# An antibody against a tyrosine-type recombinase/integrase

The surface covered by this antibody Fv lay on a tyrosine-type recombinase/integrase from Enterobacterales and consisted mostly of loops. The heavy chain faced a patch rich in aspartate and glutamate, while the light chain lay against histidine, tyrosine, proline and arginine side chains. All structures and binding outcomes described here were computed, and none was measured.

Target sequence: HFLNDLAGYTGSIITKTATQIIMLTGVRTQELRFARWEDINLEKKLWEIPAEVMKMKRPHIVPLSEQVITLFKQLEPISKHYPLVFIGRNDPRKPISKESINQVIELIGYKGRLTGHGFRHTMS

Starting antibody: VH: QVQLVQSGAEVKKPGSSVKVSCKASGYNFAEKYISWVRQAPGQGLEWIGGIKPMIENTNYNAKFQGRVTITVDKSTTTAYMELSSLRSEDTAVYFCAREEKKEDQLYMDVWGQGTTVTVSS VL: DIQMTQSPSSLSASVGDRVTITCKASQSIYTSLAWYQQKPGKAPKFLIYAASNLASGVPDRFSGSGSGTDFTLTISSLQPEDFATYFCQQVLLRPPTFGQGTKLEIK

Predicted complex (target, then binder):
Amino acid sequence: HFLNDLAGYTGSIITKTATQIIMLTGVRTQELRFARWEDINLEKKLWEIPAEVMKMKRPHIVPLSEQVITLFKQLEPISKHYPLVFIGRNDPRKPISKESINQVIELIGYKGRLTGHGFRHTMS
Amino acid sequence: QVQLVQSGAEVKKPGSSVKVSCKASGYNFAEKYISWVRQAPGQGLEWIGGIKPMIENTNYNAKFQGRVTITVDKSTTTAYMELSSLRSEDTAVYFCAREEKKEDQLYMDVWGQGTTVTVSS
Amino acid sequence: DIQMTQSPSSLSASVGDRVTITCKASQSIYTSLAWYQQKPGKAPKFLIYAASNLASGVPDRFSGSGSGTDFTLTISSLQPEDFATYFCQQVLLRPPTFGQGTKLEIK
């Protein structure tokens, strides 16, 4: 349901795709934002989240579904030349902001409330 | 201490392949990117490609795409670079280098000693 | 690909001299620039990252500056061990690319 409402979102393709990946994988926003192409293997269907991203003792390996792989491939022509997957609008050395992702989620939530049915809080 | 030790010099004929090894020690091999860089005689440095050993993700310079294969053996903490269809222009010293993240960019902070590959008929 | 162009290609200097080497990127790389020192028959040695930060163990007579497209490496008082070839490298985009080198020779 939430993913269908996101499909109608007309903002930045990077932000839209980032939000879709969060919802499908359940990773934390900071883990998503700082994803690097060197840590994603689409052939082996694995995403390594290095320990330093969340100040963990060891890296975390996220298996990728075919749906998520398609979303990463959508971003390859946009950001593969840079280290970060989800490059910032103004500076490709920085990721998209946490606020950008939260704004997409909130916007879809407000749309659900405007239809007279409460938006169910089913994500993260 | 961190160290990268490469295999010895190779003399090859055009059309053949070469596989260079790079044995890493002194750090957690799986956690850091390894790149391969070459230097033709009297020339500058050219990035060939690299690999992140944990999940074995590879990136290649488009110039070498189709001729280069970069692999790792995590159990021996060794990286390999294989270049096929060799030409005389591939005569160079081949280096492996570890990349370390500093200020959100990757820098080649430790280098192997180099492996001379000579391609001659 | 981003082209990196160094000046001069070679340079002669005496011990004690102040030396400046420049590096120009074909497009803005912000501060995503490294410098390396290479002696004959040896691997490059990591010198400077992010345009201006000294790598561990590098003497403070070395300094780097610049942002955007124009960068400099300065050796404030040249020592005998500093005669080498110096390379800049951009790390903003893959493929990371190197300047053609500046050979620093003893006069």

Antibody residues are marked heavy or light and numbered sequentially along each chain. Each candidate was compared with the parent sequence, meaning the best design at that point.

## The light-chain loops

With tryptophan in place of light Thr31, the predicted interaction lost a great deal of strength against the parent sequence. The threonine, in CDR-L1, had hydrogen-bonded to target Arg93, whereas tryptophan only rested against it. A bulky ring was apparently a poor exchange for a small polar partner, and threonine stayed.

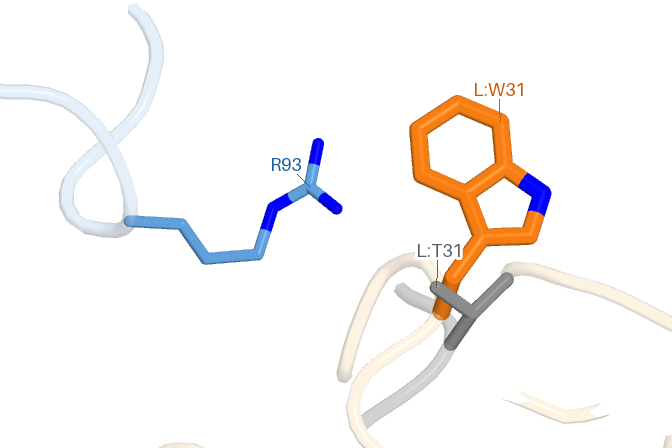
Tryptophan (orange) in place of light Thr31 (gray), beside target Arg93 (blue). In every panel, a dashed line is a polar contact in that particular model; the description keeps to bonds found in a majority of the models.

Methionine in place of light Leu93 seemed to help predicted binding. Both side chains lay against target His81 and Tyr82, so the contacts alone did not explain the gain in CDR-L3. The flexible, unbranched methionine may have fitted those rings more comfortably. This candidate became the parent sequence.

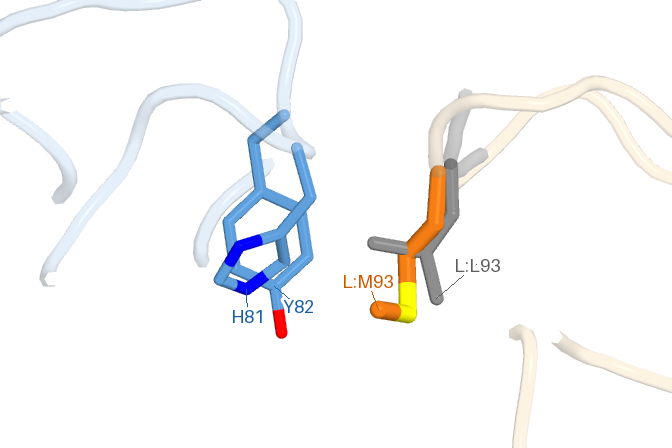
Methionine in place of light Leu93, with target His81 and Tyr82.

Aspartate in place of light Arg94 was examined next, and modelled binding was greatly diminished. The arginine's backbone had hydrogen-bonded to the backbone of target His81, but the candidate could not be placed reliably on the target. Aspartate could in principle make the same bond, so the charge reversal may have been responsible. The mutation was dropped.

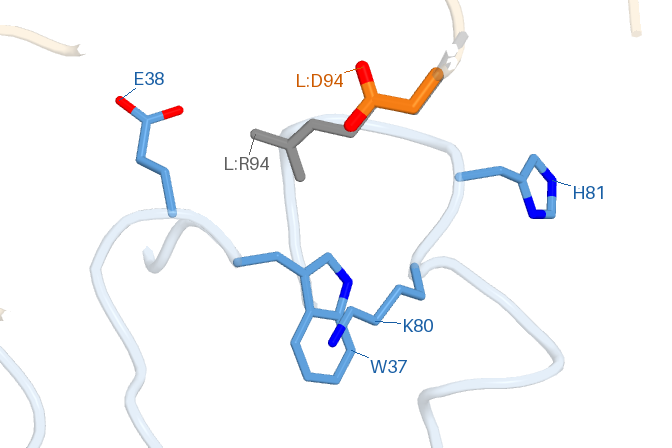
Aspartate in place of light Arg94, laid onto the parent's pose, with target Trp37, Glu38, Lys80 and His81.

The candidate with asparagine in place of light Thr31 kept roughly the predicted strength of the parent sequence. Its amide hydrogen-bonded to target Arg93 as the threonine had, suggesting that either small polar group could serve. The parent sequence was retained.

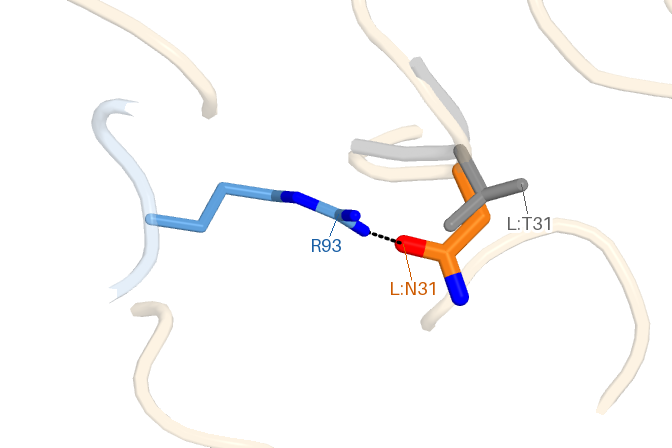
Asparagine in place of light Thr31, with target Arg93.

Asparagine in place of light Tyr30 appeared to hurt computed binding. This CDR-L1 tyrosine had lain across target Pro92 and Arg93. Asparagine still touched the arginine and added a hydrogen bond to it, but lost the proline. Aromatic rings often pack well on proline, and the new bond probably could not repay that loss. Tyrosine was kept.

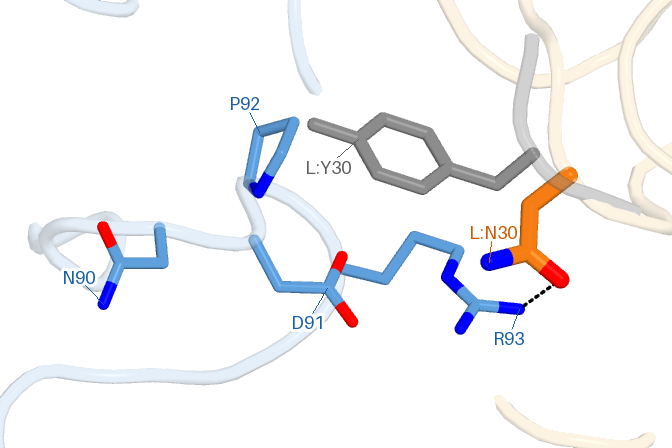
Asparagine in place of light Tyr30, with target Asn90, Asp91, Pro92 and Arg93.

## The acidic patch and the target's arginines

When histidine was examined in place of heavy Lys52, predicted binding fell sharply. From CDR-H2, the lysine had formed salt bridges with target Asp39 and Glu48. Histidine touched target Glu38 and hydrogen-bonded to Asp39, but the salt bridges were gone. Shorter and mostly uncharged at neutral pH, it was probably a poor match for these carboxylates, and it was not carried forward.

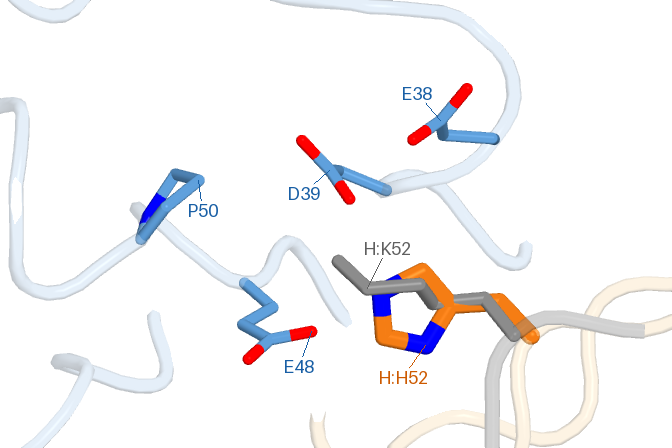
Histidine in place of heavy Lys52, with target Glu38, Asp39, Glu48 and Pro50.

With aspartate in place of light Thr31, the modelled interaction held about the same strength. The hydrogen bond to target Arg93 became a salt bridge, and elsewhere heavy Lys101 picked up contact with target Arg36. The cost of stripping water from a carboxylate may have offset the added attraction. The parent sequence stood.

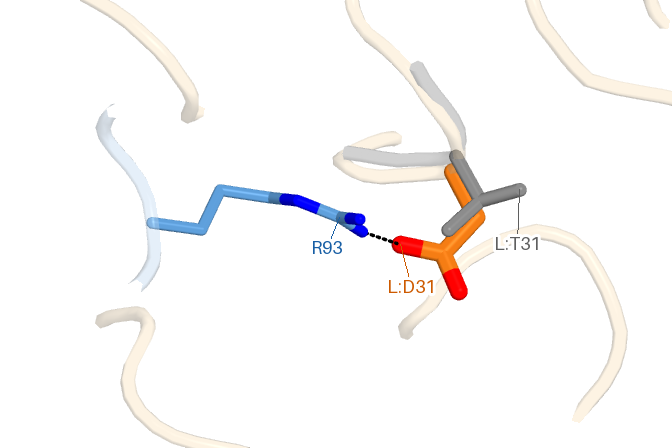
Aspartate in place of light Thr31, with target Arg93.

Leucine in place of heavy Asp104 appeared to improve predicted binding. This CDR-H3 position kept its backbone hydrogen bond to target Arg36, while the new side chain settled against target Phe34. Heavy Lys101 also gained packing against Arg36. A nonpolar side chain plausibly suited the phenyl ring better than a short, charged one had. The mutation joined light Met93 in the parent sequence.

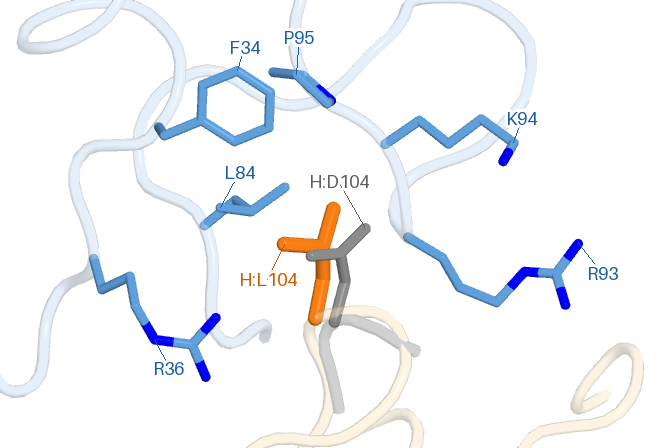
Leucine in place of heavy Asp104, with target Phe34, Arg36, Leu84 and nearby residues.

Tyrosine in place of heavy Lys52 was then examined, and computed binding was severely diminished. In the parent, the lysine had rested against target Glu38 and bridged to Asp39 and Glu48. No dependable arrangement emerged for the candidate, so its contacts were unknown. As with histidine, loss of the positive charge was a likely cause, perhaps compounded by bulk. Lysine remained.

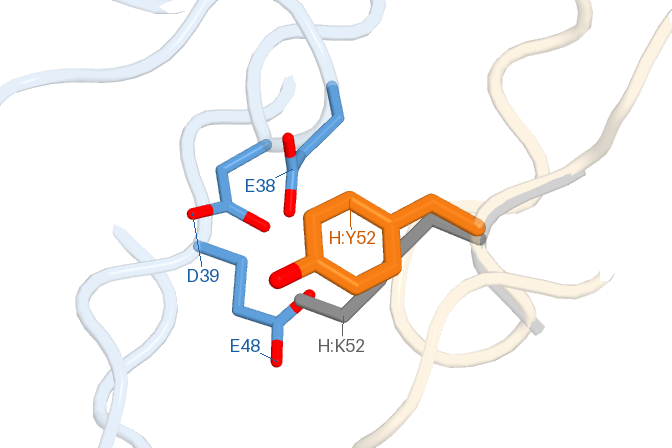
Tyrosine in place of heavy Lys52, laid onto the parent's pose, with target Glu38, Asp39 and Glu48.

The interaction made with threonine in place of light Ser32 was predicted to be about as strong as the parent's. The CDR-L1 serine had only grazed target Arg93. Threonine packed against that arginine, but light Leu92 lost its own contact with it. The changes may have cancelled, and serine was retained.

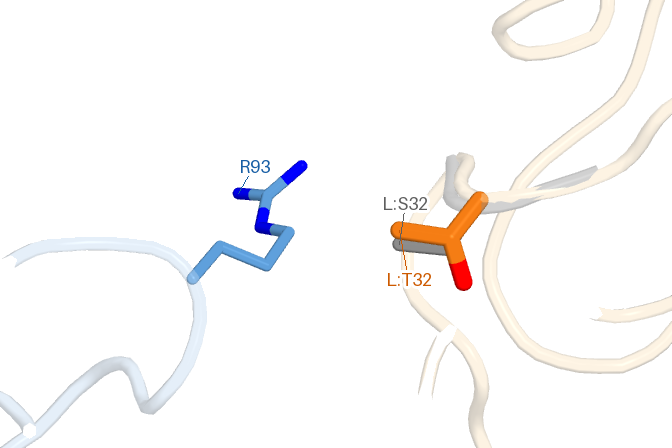
Threonine in place of light Ser32, with target Arg93.

## The heavy-chain loops

Glutamine in place of heavy Leu104 seemed to matter little for modelled binding. It preserved the packing on target Phe34 and the backbone bond to Arg36, while adding contact with target Leu84 and a further hydrogen bond to Arg36. Since leucine and glutamine fared alike, reaching Phe34 or shedding aspartate's charge probably mattered more than being strictly nonpolar. Leucine stayed in the parent sequence.

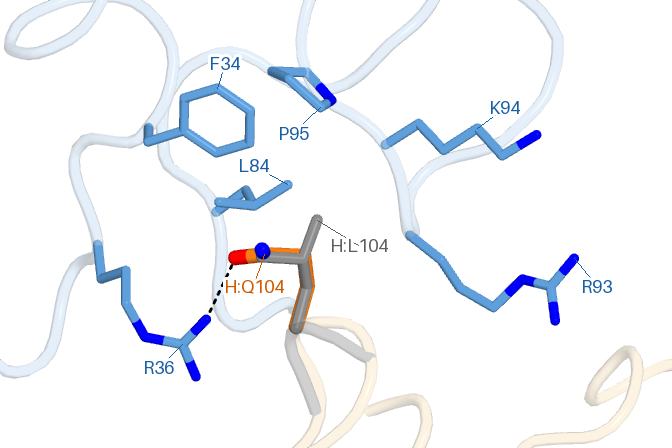
Glutamine in place of heavy Leu104, with target Phe34, Arg36, Leu84 and nearby residues.

Aspartate was examined in place of heavy Gln105, and it weakened predicted binding. The glutamine had merely brushed target Arg36, Pro83 and Arg93, and aspartate brushed only Arg93. Larger changes appeared elsewhere in CDR-H3. Heavy Lys101 lost its packing on target Arg36 and its salt bridge with target Glu52, while heavy Leu104 left target Phe34 for Arg93. A residue with little direct contact may thus have helped to position its neighbors. The mutation was set aside.

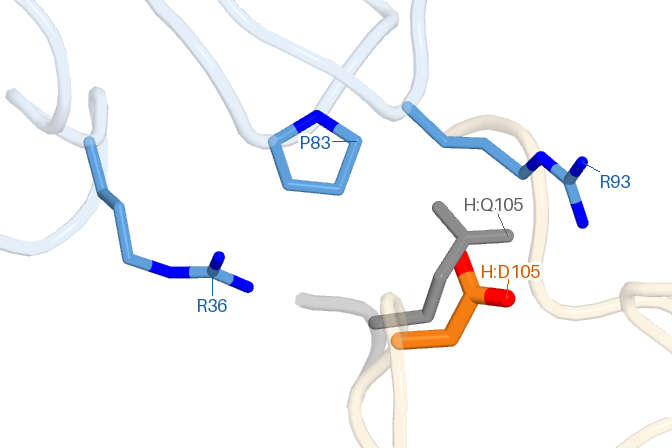
Aspartate in place of heavy Gln105, with target Arg36, Pro83 and Arg93.

With asparagine in place of heavy Met54, the computed interaction roughly matched the parent's in strength. The CDR-H2 methionine had lain against target Glu48 and Pro59. Asparagine gave up the proline, but stayed against Glu48 and hydrogen-bonded to it. The exchange was apparently even, and methionine was kept.

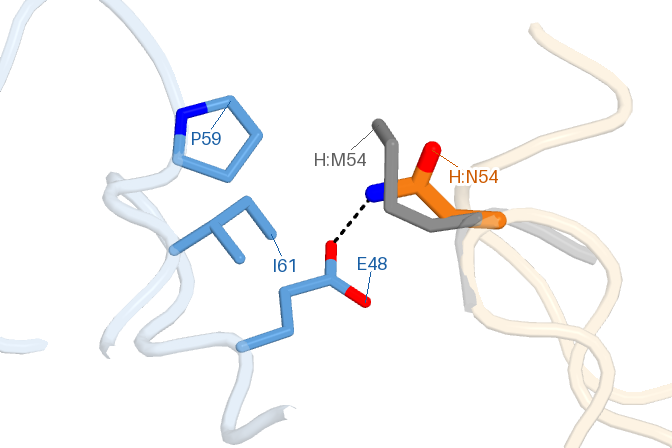
Asparagine in place of heavy Met54, with target Glu48, Pro59 and Ile61.

## Around target His81 and Arg93

Arginine in place of light Met93 appeared to make little difference to predicted binding. Like methionine, it packed against target His81 and Tyr82, and it added a hydrogen bond to His81. Both side chains are long and flexible, without leucine's early branch, so shape may have counted for more than charge. The parent sequence was unchanged.

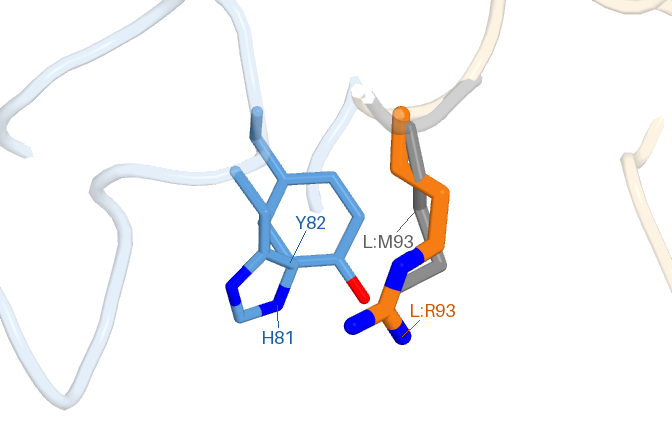
Arginine in place of light Met93, with target His81 and Tyr82.

Aspartate in place of light Thr31 was examined again, now alongside heavy Leu104, and modelled binding was essentially unaffected. A salt bridge once more replaced the hydrogen bond to target Arg93. In both backgrounds a neutral polar partner seemed sufficient, and threonine remained.

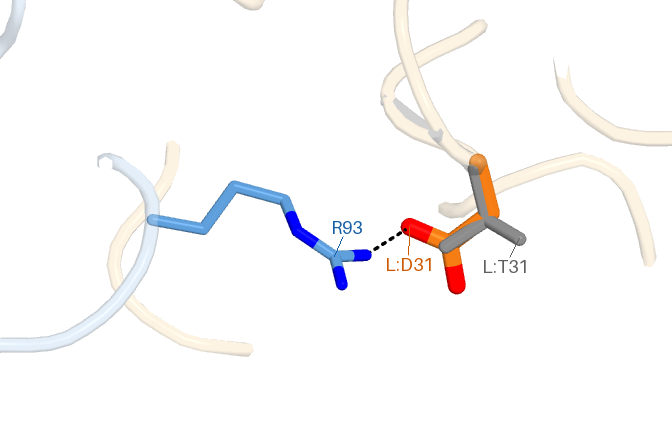
Aspartate in place of light Thr31, beside target Arg93.

## The interface as a whole

The best design carried methionine in place of light Leu93 and leucine in place of heavy Asp104. It ranked far above the starting antibody in predicted binding, and its interface was modelled with confidence.

Final antibody: VH: QVQLVQSGAEVKKPGSSVKVSCKASGYNFAEKYISWVRQAPGQGLEWIGGIKPMIENTNYNAKFQGRVTITVDKSTTTAYMELSSLRSEDTAVYFCAREEKKELQLYMDVWGQGTTVTVSS VL: DIQMTQSPSSLSASVGDRVTITCKASQSIYTSLAWYQQKPGKAPKFLIYAASNLASGVPDRFSGSGSGTDFTLTISSLQPEDFATYFCQQVLMRPPTFGQGTKLEIK

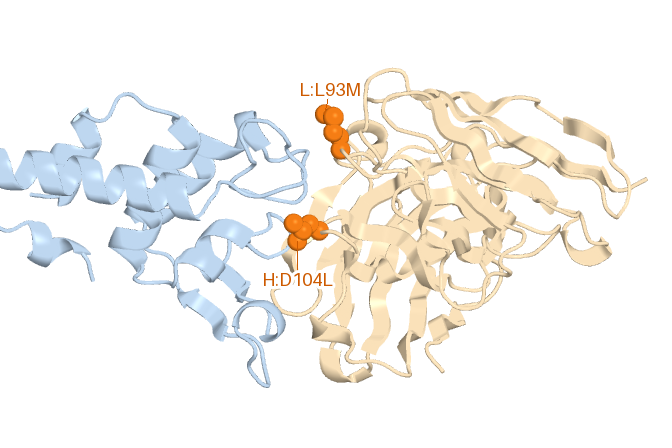
The final complex, with the target in pale blue, the antibody in pale orange and the side chains that differ from the start as orange spheres.

On the heavy chain, the predictions favored a long, positively charged side chain at position 52, where lysine paired with target Asp39 and Glu48. Around it, heavy Tyr33 and Ile55 supplied packing, heavy Glu56 bridged to target Lys44, and heavy Asn57 bonded to the target backbone, although none of these was varied. Heavy position 104 did best with an uncharged side chain that reached target Phe34, either leucine or glutamine. Heavy position 54 accepted methionine or asparagine.

On the light chain, the predictions favored an aromatic ring at position 30 against target Pro92, a small polar residue at position 31 facing target Arg93, and a long, flexible side chain at position 93 along target His81 and Tyr82.

The mutations to avoid, by the same predictions, were rings at heavy position 52, tryptophan at light position 31, a small amide at light position 30, and aspartate in place of light Arg94 or heavy Gln105. Added hydrogen bonds and salt bridges brought no clear gain. The favored binder kept its existing charge pairs and fitted its side chains to the target's aromatic rings.